How does a small protein hold a surface that is greasy in one place, positively charged in the next and negatively charged just beyond? That is the chemical problem at this site on a ferroxidase from Tremellomycetes, a protein whose sequence here may be one domain of a longer chain. Ferroxidases oxidize ferrous iron to the ferric form. The site combines strands, loops and a helix, and it offers prolines and valines for packing, a cluster of arginines, and several glutamates. A binder has to bury the nonpolar parts while giving each charge a suitable partner.

The binder is a nanobody, a single antibody domain that makes most of its contacts through three variable loops: CDR1, CDR2 and CDR3. Residues are numbered sequentially along each chain as shown.

The target sequence: MTTEEYERVSERDMDTLHENLEILCEDFGQGDWEVEYSSGVMNLTIPSHGTYVINKQPPNQQIWISSPVSGPSRFDYVGSEEEGRWVHHRRPEVKLGELLDSEMREILSSEGVDGKEWAGTGLR
The starting nanobody: QVQLVESGGGLVQAGGSLRLSCAASGYTSSIVTIGWFRQAPGKEREGVAAMFLLGGVALYADSVKGRFTISRDKGKNTVYLQMDSLKPEDTATYYCAAELLLGPGEFYEQWGQGTQVTVSS

Predicted starting complex, target first:
Amino acid sequence: MTTEEYERVSERDMDTLHENLEILCEDFGQGDWEVEYSSGVMNLTIPSHGTYVINKQPPNQQIWISSPVSGPSRFDYVGSEEEGRWVHHRRPEVKLGELLDSEMREILSSEGVDGKEWAGTGLR
Amino acid sequence: QVQLVESGGGLVQAGGSLRLSCAASGYTSSIVTIGWFRQAPGKEREGVAAMFLLGGVALYADSVKGRFTISRDKGKNTVYLQMDSLKPEDTATYYCAAELLLGPGEFYEQWGQGTQVTVSS
Repeated sequence: MTTEEYERVSERDMDTLHENLEILCEDFGQGDWEVEYSSGVMNLTIPSHGTYVINKQPPNQQIWISSPVSGPSRFDYVGSEEEGRWVHHRRPEVKLGELLDSEMREILSSEGVDGKEWAGTGLR
Repeated sequence: QVQLVESGGGLVQAGGSLRLSCAASGYTSSIVTIGWFRQAPGKEREGVAAMFLLGGVALYADSVKGRFTISRDKGKNTVYLQMDSLKPEDTATYYCAAELLLGPGEFYEQWGQGTQVTVSS
């Protein structure tokens, strides 16, 4: 994909993620969850579990994550700009949105919070 | 320095079940993800199921969701694939594969030799 295409899809999806993680923190968090997004780097702090770091990696046209639940992962954008998905670099059955949704719901469950009302990350 | 050994393959009738095992040995603390790929003759290799070992998060290919379950033993050195409601389309060589992190940004792959699963109609 071109640099311009990568910047469009990555920024769109990081913005979507940021919005939905703000909702997660505000509506479902325990008052001390925080999310920040600046200069292509997103930090989600969940005191009971640690900090997620989710960042754009333009040289590789990837999104990288460091998860306190699943560890480090790297994702490639696959498909059209409108219908594509972020796919794990080595595990094509693993999508970034599904992974993060699963981890957030598991964390909420572990803290006795029913996360069904949270719409998820919004990523495909 | 990680070795993966699959077992549990065989011949089974459609609708049947099999349980695959992947025994990991060596420097297993470096494993970040472990799971299963499959490849049928003349087809591209595809991911089936993966587990992220730190938190035990499991993810699946759409074609196997609801039928296959990845799990690990309490010793955490063996990963299983429970395959239920098997179809002839599931016929393939199944490979255990792991991604290792040995240093900052230093990712490596390890693969088992594969085990054959044949589903007869």

The structures and the binding outcomes below were all computed; plausible as they are, they remain predictions that no measurement has tested.

In the starting model, CDR2 covered the nonpolar ground. The binder's Phe52 lay against the target's Ser70, His88, Val94 and Leu99, Leu54 against Val69 and Ser70, and Leu59 against Val94, Glu98 and Leu99. CDR3 handled much of the positive charge: the binder's Glu99 formed a salt bridge with the target's Arg74, and Glu109 formed one with Arg90. Phe107, also in CDR3, covered Pro72 and Arg74, while Val32 in CDR1 and Leu101 in CDR3 rested on Pro72. Each round below was compared with the current lead, the best design so far.

The opening round made one substitution in CDR3, alanine 97 to histidine. Computed binding went up, and the histidine design became the current lead. Alanine 97 had offered the target's Arg91 only a hydrogen bond from its backbone. In the new model, histidine's side chain made a hydrogen bond to that arginine instead. A polar side chain beside a charged residue may account for the gain.

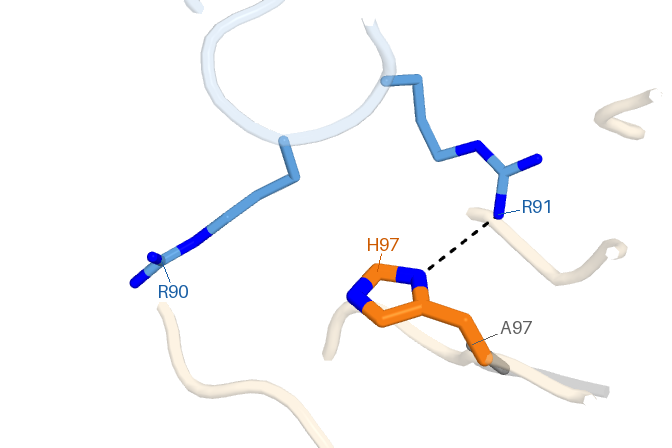
Alanine 97 to histidine beside the target's Arg90 and Arg91, with the old side chain in gray, the new one in orange and the target's residues in blue. Dashes in these pictures mark polar contacts in a single prediction; the discussion ignores those that don't recur across predictions.

The next round paired two CDR2 substitutions, leucine 54 to lysine and leucine 59 to phenylalanine. The pair was a better predicted binder and became the current lead. Lysine 54 still packed on the target's Val69 and Ser70, as leucine had. Phenylalanine 59 kept Val94, Glu98 and Leu99 and added Glu93. The larger aromatic surface may have helped, but the two changes were not separated. The gain came even though the model lost a salt bridge between the binder's Lys65 and the target's Glu98.

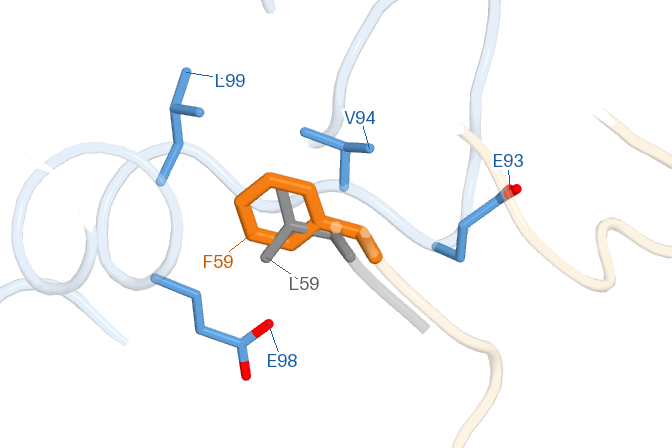
Leucine 59 to phenylalanine, with the target's Glu93, Val94, Glu98 and Leu99.

Glutamate 109 to glycine, in CDR3, followed. This was computed to be strongly unfavorable, so the current lead stayed in place. Glutamate 109 had packed on the target's Arg90 and formed a salt bridge with it; glycine, with no side chain, kept no lasting contact with the target. The likely reason is simple: a positive charge lost its negative partner.

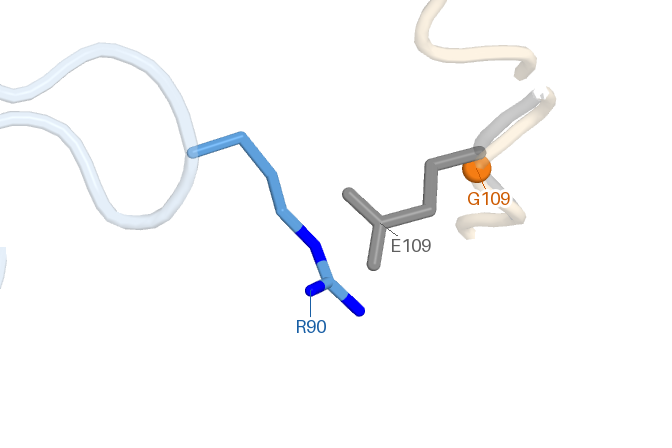
Glutamate 109 to glycine near the target's Arg90.

Phenylalanine 52 to methionine came next, in the middle of CDR2. It was a poorer predicted binder, and the lead did not change. Methionine still reached the target's Ser70, Val94 and Leu99 but gave up the contact with His88. Losing a flat aromatic ring next to that histidine is a plausible cause. A new hydrogen bond from the binder's Lys54 to the backbone of the target's Pro68 did not make up for it.

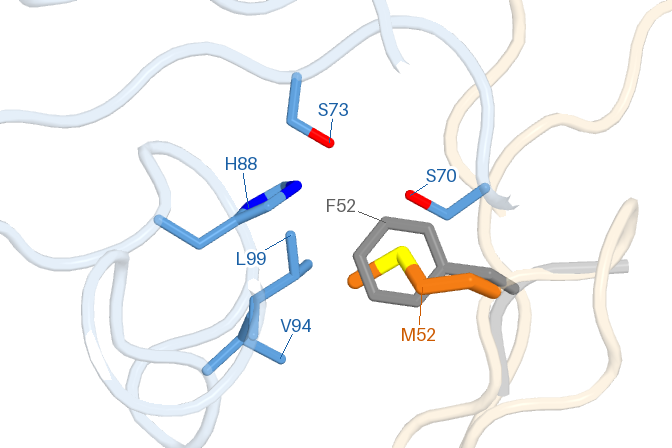
Phenylalanine 52 to methionine, with the target's Ser70, Ser73, His88, Val94 and Leu99.

Position 97 was then revisited, with histidine 97 changed to glutamate. Computed binding went down sharply, and the histidine version remained the lead. This is a puzzle, because glutamate formed a salt bridge with the target's Arg91 and its backbone made a hydrogen bond there too. Nearby, other binder contacts with Arg91 were rearranged, some gained and some lost. The contacts alone do not explain so large a drop, which is a reminder that a matched charge does not guarantee a gain.

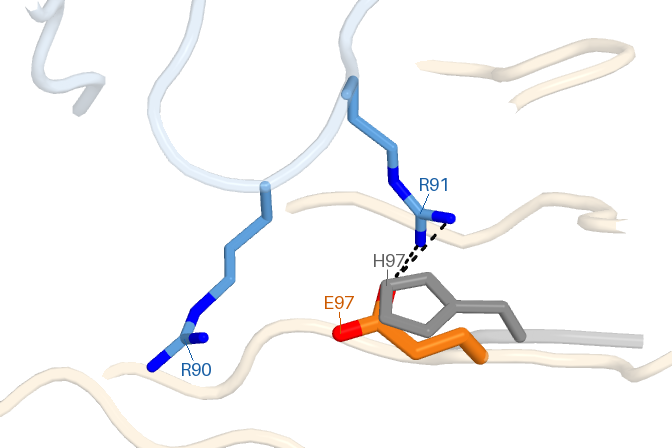
Histidine 97 to glutamate, with the target's Arg90 and Arg91.

Two loops changed together in the following round: phenylalanine 52 to asparagine in CDR2 and histidine 97 to tryptophan in CDR3. The combination was predicted to be severely damaging and was not carried forward. The model gave no dependable placement for this variant, so its new contacts cannot be read. What was at stake is clearer: Phe52's packing on Ser70, His88, Val94 and Leu99 of the target, and histidine 97's hydrogen bond to Arg91. A small polar asparagine seems poorly suited to the nonpolar part of that surface, though the blame cannot be divided between the two.

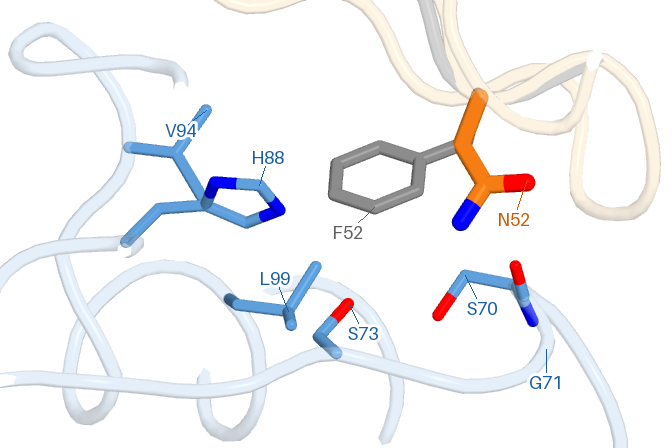
Phenylalanine 52 to asparagine, laid onto the earlier design's pose, with the target's Ser70, Gly71, Ser73, His88, Val94 and Leu99.

Next came valine 32 to phenylalanine in CDR1 together with lysine 54 to leucine in CDR2. The pair was predicted to weaken binding greatly, and the lead stood. Before the change, valine 32 packed on the target's Pro72, and lysine 54 lay along Val69 and Ser70. The binding arrangement of the new version was too uncertain to interpret. Extra bulk at position 32 may have been hard to accommodate, but the round cannot show whether that or the loss of lysine mattered more.

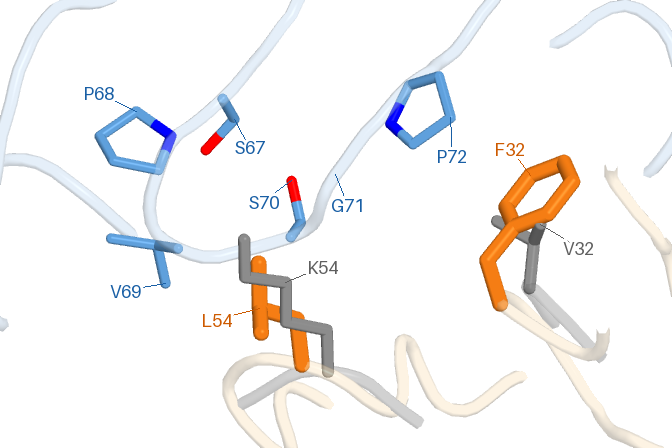
Lysine 54 to leucine and valine 32 to phenylalanine, with the target's Ser67, Pro68, Val69, Ser70, Gly71 and Pro72.

CDR3 then took two substitutions, glutamate 99 to valine and phenylalanine 107 to tryptophan. Together they made a far poorer predicted binder, and neither was kept. Glutamate 99 had held the target's Arg74 through a salt bridge and packed on Arg90, while phenylalanine 107 had covered Pro72 and Arg74. No reliable pose emerged for the variant. Valine cannot pair with an arginine's charge, which offers one possible reason.

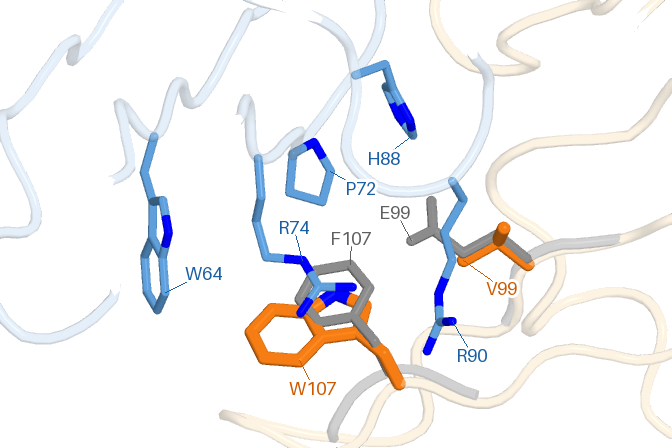
Phenylalanine 107 to tryptophan and glutamate 99 to valine, laid onto the earlier design's pose, with the target's Trp64, Pro72, Arg74, His88 and Arg90.

A broader round changed valine 32 to alanine, phenylalanine 52 to valine, glycine 55 to serine and phenylalanine 107 to aspartate. Computed binding fell steeply, leaving the lead untouched. Three of these positions had supplied nonpolar packing: valine 32 on the target's Pro72, phenylalanine 52 on its four-residue patch, and phenylalanine 107 on Pro72 and Arg74. Glycine 55 had made only slight contact with Val69. The loss of nonpolar surface at several points probably contributed, but with no trustworthy pose and four changes at once, no single one can be held responsible.

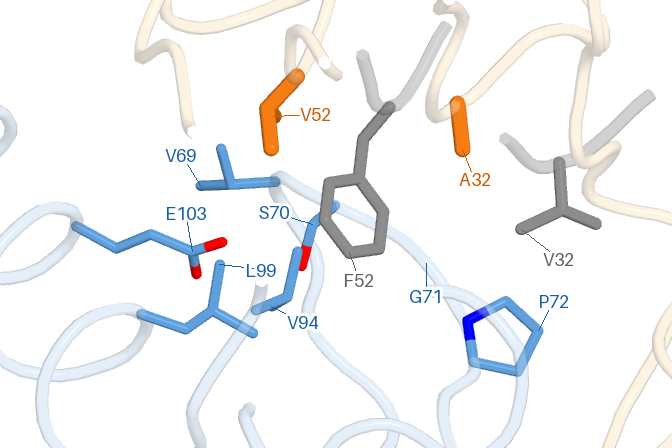
Phenylalanine 52 to valine and valine 32 to alanine, with the target's Val69, Ser70, Gly71, Pro72, Val94, Leu99 and Glu103.

Phenylalanine 52 to leucine and phenylalanine 107 to glutamine were tried together next. This pair, too, was computed to be highly unfavorable, and the lead held. Both positions gave up an aromatic ring, one facing the target's Ser70, His88, Val94 and Leu99, the other facing Pro72 and Arg74. That shared loss is a reasonable suspect, although the modelled complex was too unsettled to show what replaced the old contacts.

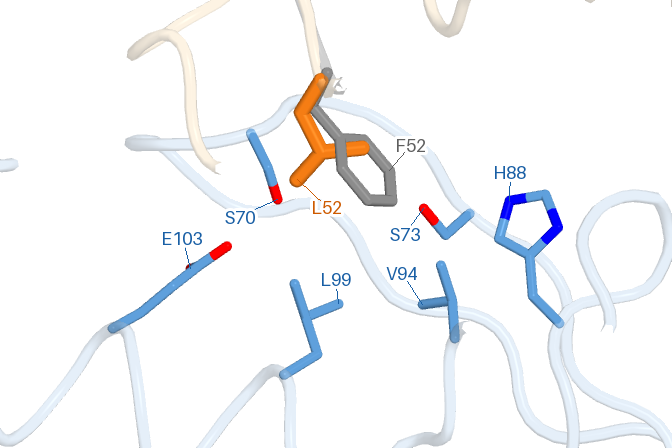
Phenylalanine 52 to leucine, laid onto the earlier design's pose, with the target's Ser70, Ser73, His88, Val94, Leu99 and Glu103.

A single CDR2 substitution followed, lysine 54 to asparagine. It was predicted to weaken binding, and lysine stayed in the lead. Asparagine's side chain formed a hydrogen bond to the backbone of the target's Val69 and still packed on Ser70, but the packing on Val69 was gone. A shorter side chain covers less surface, and here the new hydrogen bond apparently did not repay the difference.

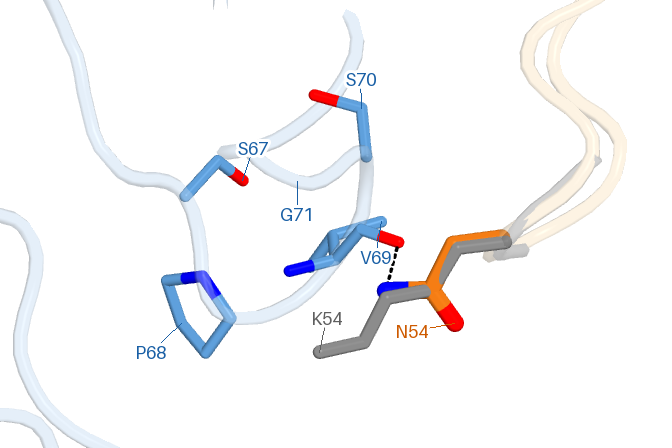
Lysine 54 to asparagine, with the target's Ser67, Pro68, Val69, Ser70 and Gly71.

Phenylalanine 107 to tryptophan now appeared by itself. It was predicted to be advantageous and became the current lead. Tryptophan packed on the same target residues as phenylalanine, Pro72 and Arg74, and its larger aromatic surface may explain the gain. The model also showed the binder's Glu99 making a hydrogen bond to the target's His88. Since this same substitution had failed badly alongside glutamate 99 to valine, the comparison points to the valine as the harmful partner in that earlier pair.

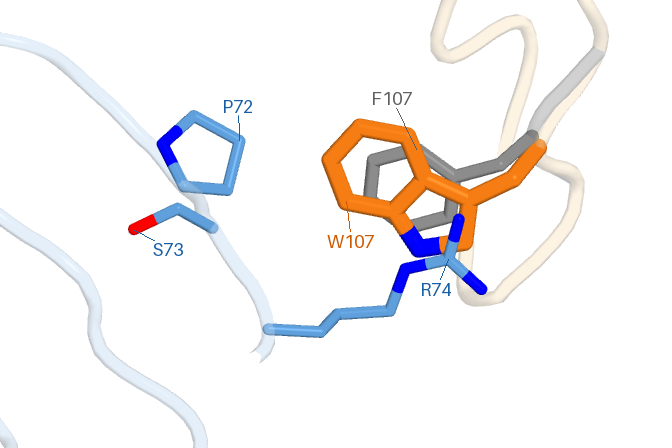
Phenylalanine 107 to tryptophan, with the target's Pro72, Ser73 and Arg74.

In CDR1, threonine 33 was changed to asparagine. The substitution was predicted to be very damaging, so threonine remained. Threonine 33 had only grazed the target's His88 and Arg91, whereas asparagine made a hydrogen bond to Arg91. Other binder contacts around that arginine were reshuffled at the same time. Nothing in the list of contacts clearly accounts for the size of the loss.

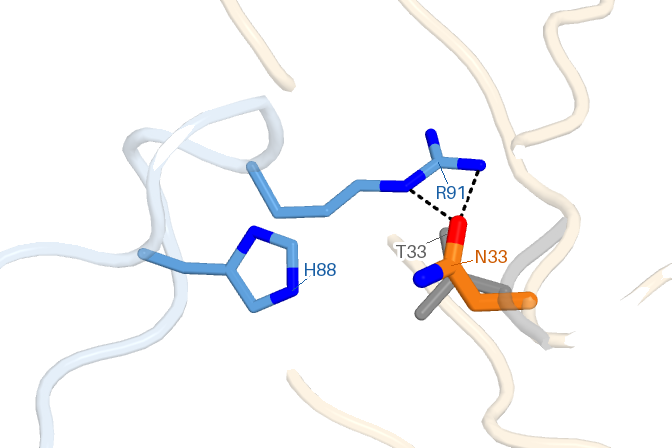
Threonine 33 to asparagine, with the target's His88 and Arg91.

Phenylalanine 52 to leucine then returned, this time with tryptophan 107 to phenylalanine. The pair was a much poorer predicted binder, and the lead was unchanged. Once more no firm pose was available. Phenylalanine 107 had already served in an earlier lead, so most of this large drop plausibly belongs to leucine 52, which lacks the aromatic ring that had faced the target's His88.

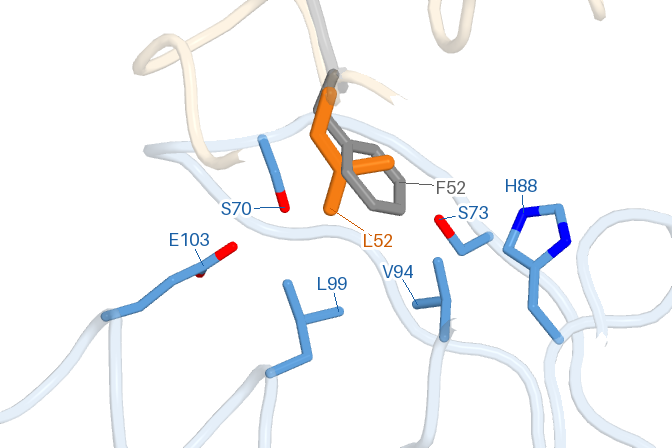
Phenylalanine 52 to leucine, with the target's Ser70, Ser73, His88, Val94, Leu99 and Glu103.

Four substitutions came together in the next round: valine 57 to arginine in CDR2, and histidine 97 to alanine, leucine 101 to tyrosine and tyrosine 108 to glutamate in CDR3. As a group they were predicted to strengthen binding, and the group became the current lead. Valine 57 had only brushed the target's Ser102; arginine packed on that serine, made a hydrogen bond to it and formed a salt bridge with Glu106. Opposite charges meeting there may have helped. Alanine 97 went back to a backbone hydrogen bond with Arg91, tyrosine 101 kept the packing on Pro72, and position 108 had no steady contact before or after. The binder's Thr33 also gained hydrogen bonds and packing at Arg91, while Trp36, Phe37 and Ala49 lost contacts there. The credit cannot be divided among the four.

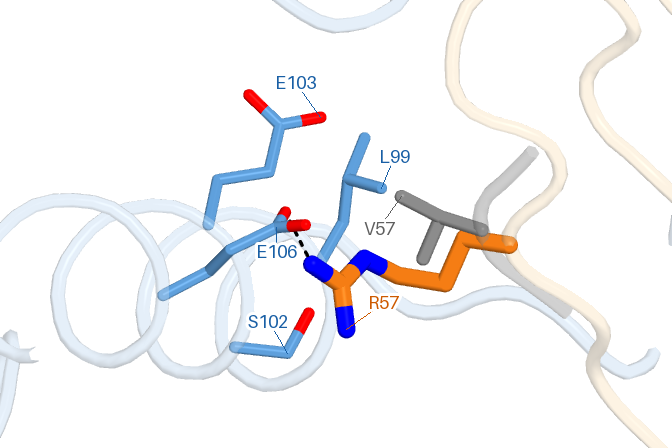
Valine 57 to arginine, with the target's Leu99, Ser102, Glu103 and Glu106.

That group of four completed the best design overall, which was a far better predicted binder than the starting nanobody. It differs from the start at six positions: lysine 54, arginine 57, phenylalanine 59, tyrosine 101, tryptophan 107 and glutamate 108. Position 97 is alanine again.

The best design: QVQLVESGGGLVQAGGSLRLSCAASGYTSSIVTIGWFRQAPGKEREGVAAMFLKGGRAFYADSVKGRFTISRDKGKNTVYLQMDSLKPEDTATYYCAAELYLGPGEWEEQWGQGTQVTVSS

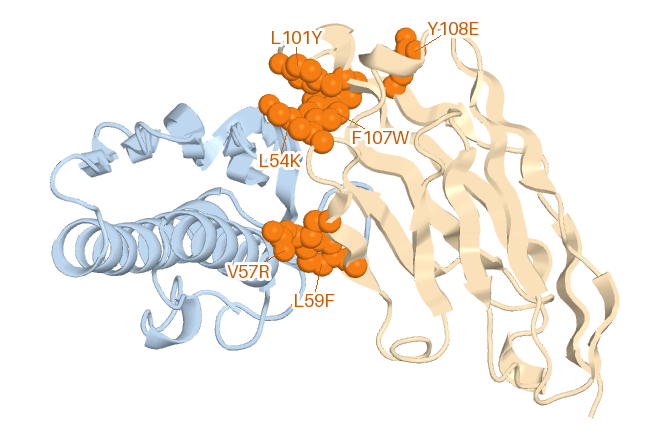
The whole complex of the best design, with the target in pale blue, the binder in pale orange, and the side chains that differ from the start shown as orange spheres.

What, then, does this target want from a binder? The predictions favor an aromatic anchor at position 52, where phenylalanine meets the target's Ser70, His88, Val94 and Leu99. Methionine was worse on its own, and every combination that replaced this phenylalanine did far worse. They also favor a broad aromatic side chain at 107, over Pro72 and Arg74, with tryptophan ahead of phenylalanine.

The target's arginines call for acids in particular places. Glutamate 109 suits Arg90, and its removal alone was very costly in the predictions. Glutamate 99 suits Arg74, and the evidence against valine there is strong though indirect. Yet an acid at 97, facing Arg91, was predicted to be badly damaging. Histidine beat alanine there in a direct comparison, but alanine returned within a successful group, so the best choice at 97 remains open. Threonine is the safer choice at 33, since asparagine fared much worse despite its hydrogen bond.

Toward the target's helix, arginine 57 offers a sensible partner for Glu106, and phenylalanine 59 spreads over Val94 and Leu99, though both arrived with other changes. At 54, a long side chain that packs on Val69 looks useful: lysine outdid asparagine directly, while its advantage over leucine was seen only in combinations. Valine 32 is best left on Pro72, as both replacements appeared in failing groups, though neither was tested alone. Above all, the predictions advise against trading aromatic packing for small or polar side chains, removing the acids that pair with Arg74 and Arg90, or assuming that one new hydrogen bond or salt bridge will improve the whole interface.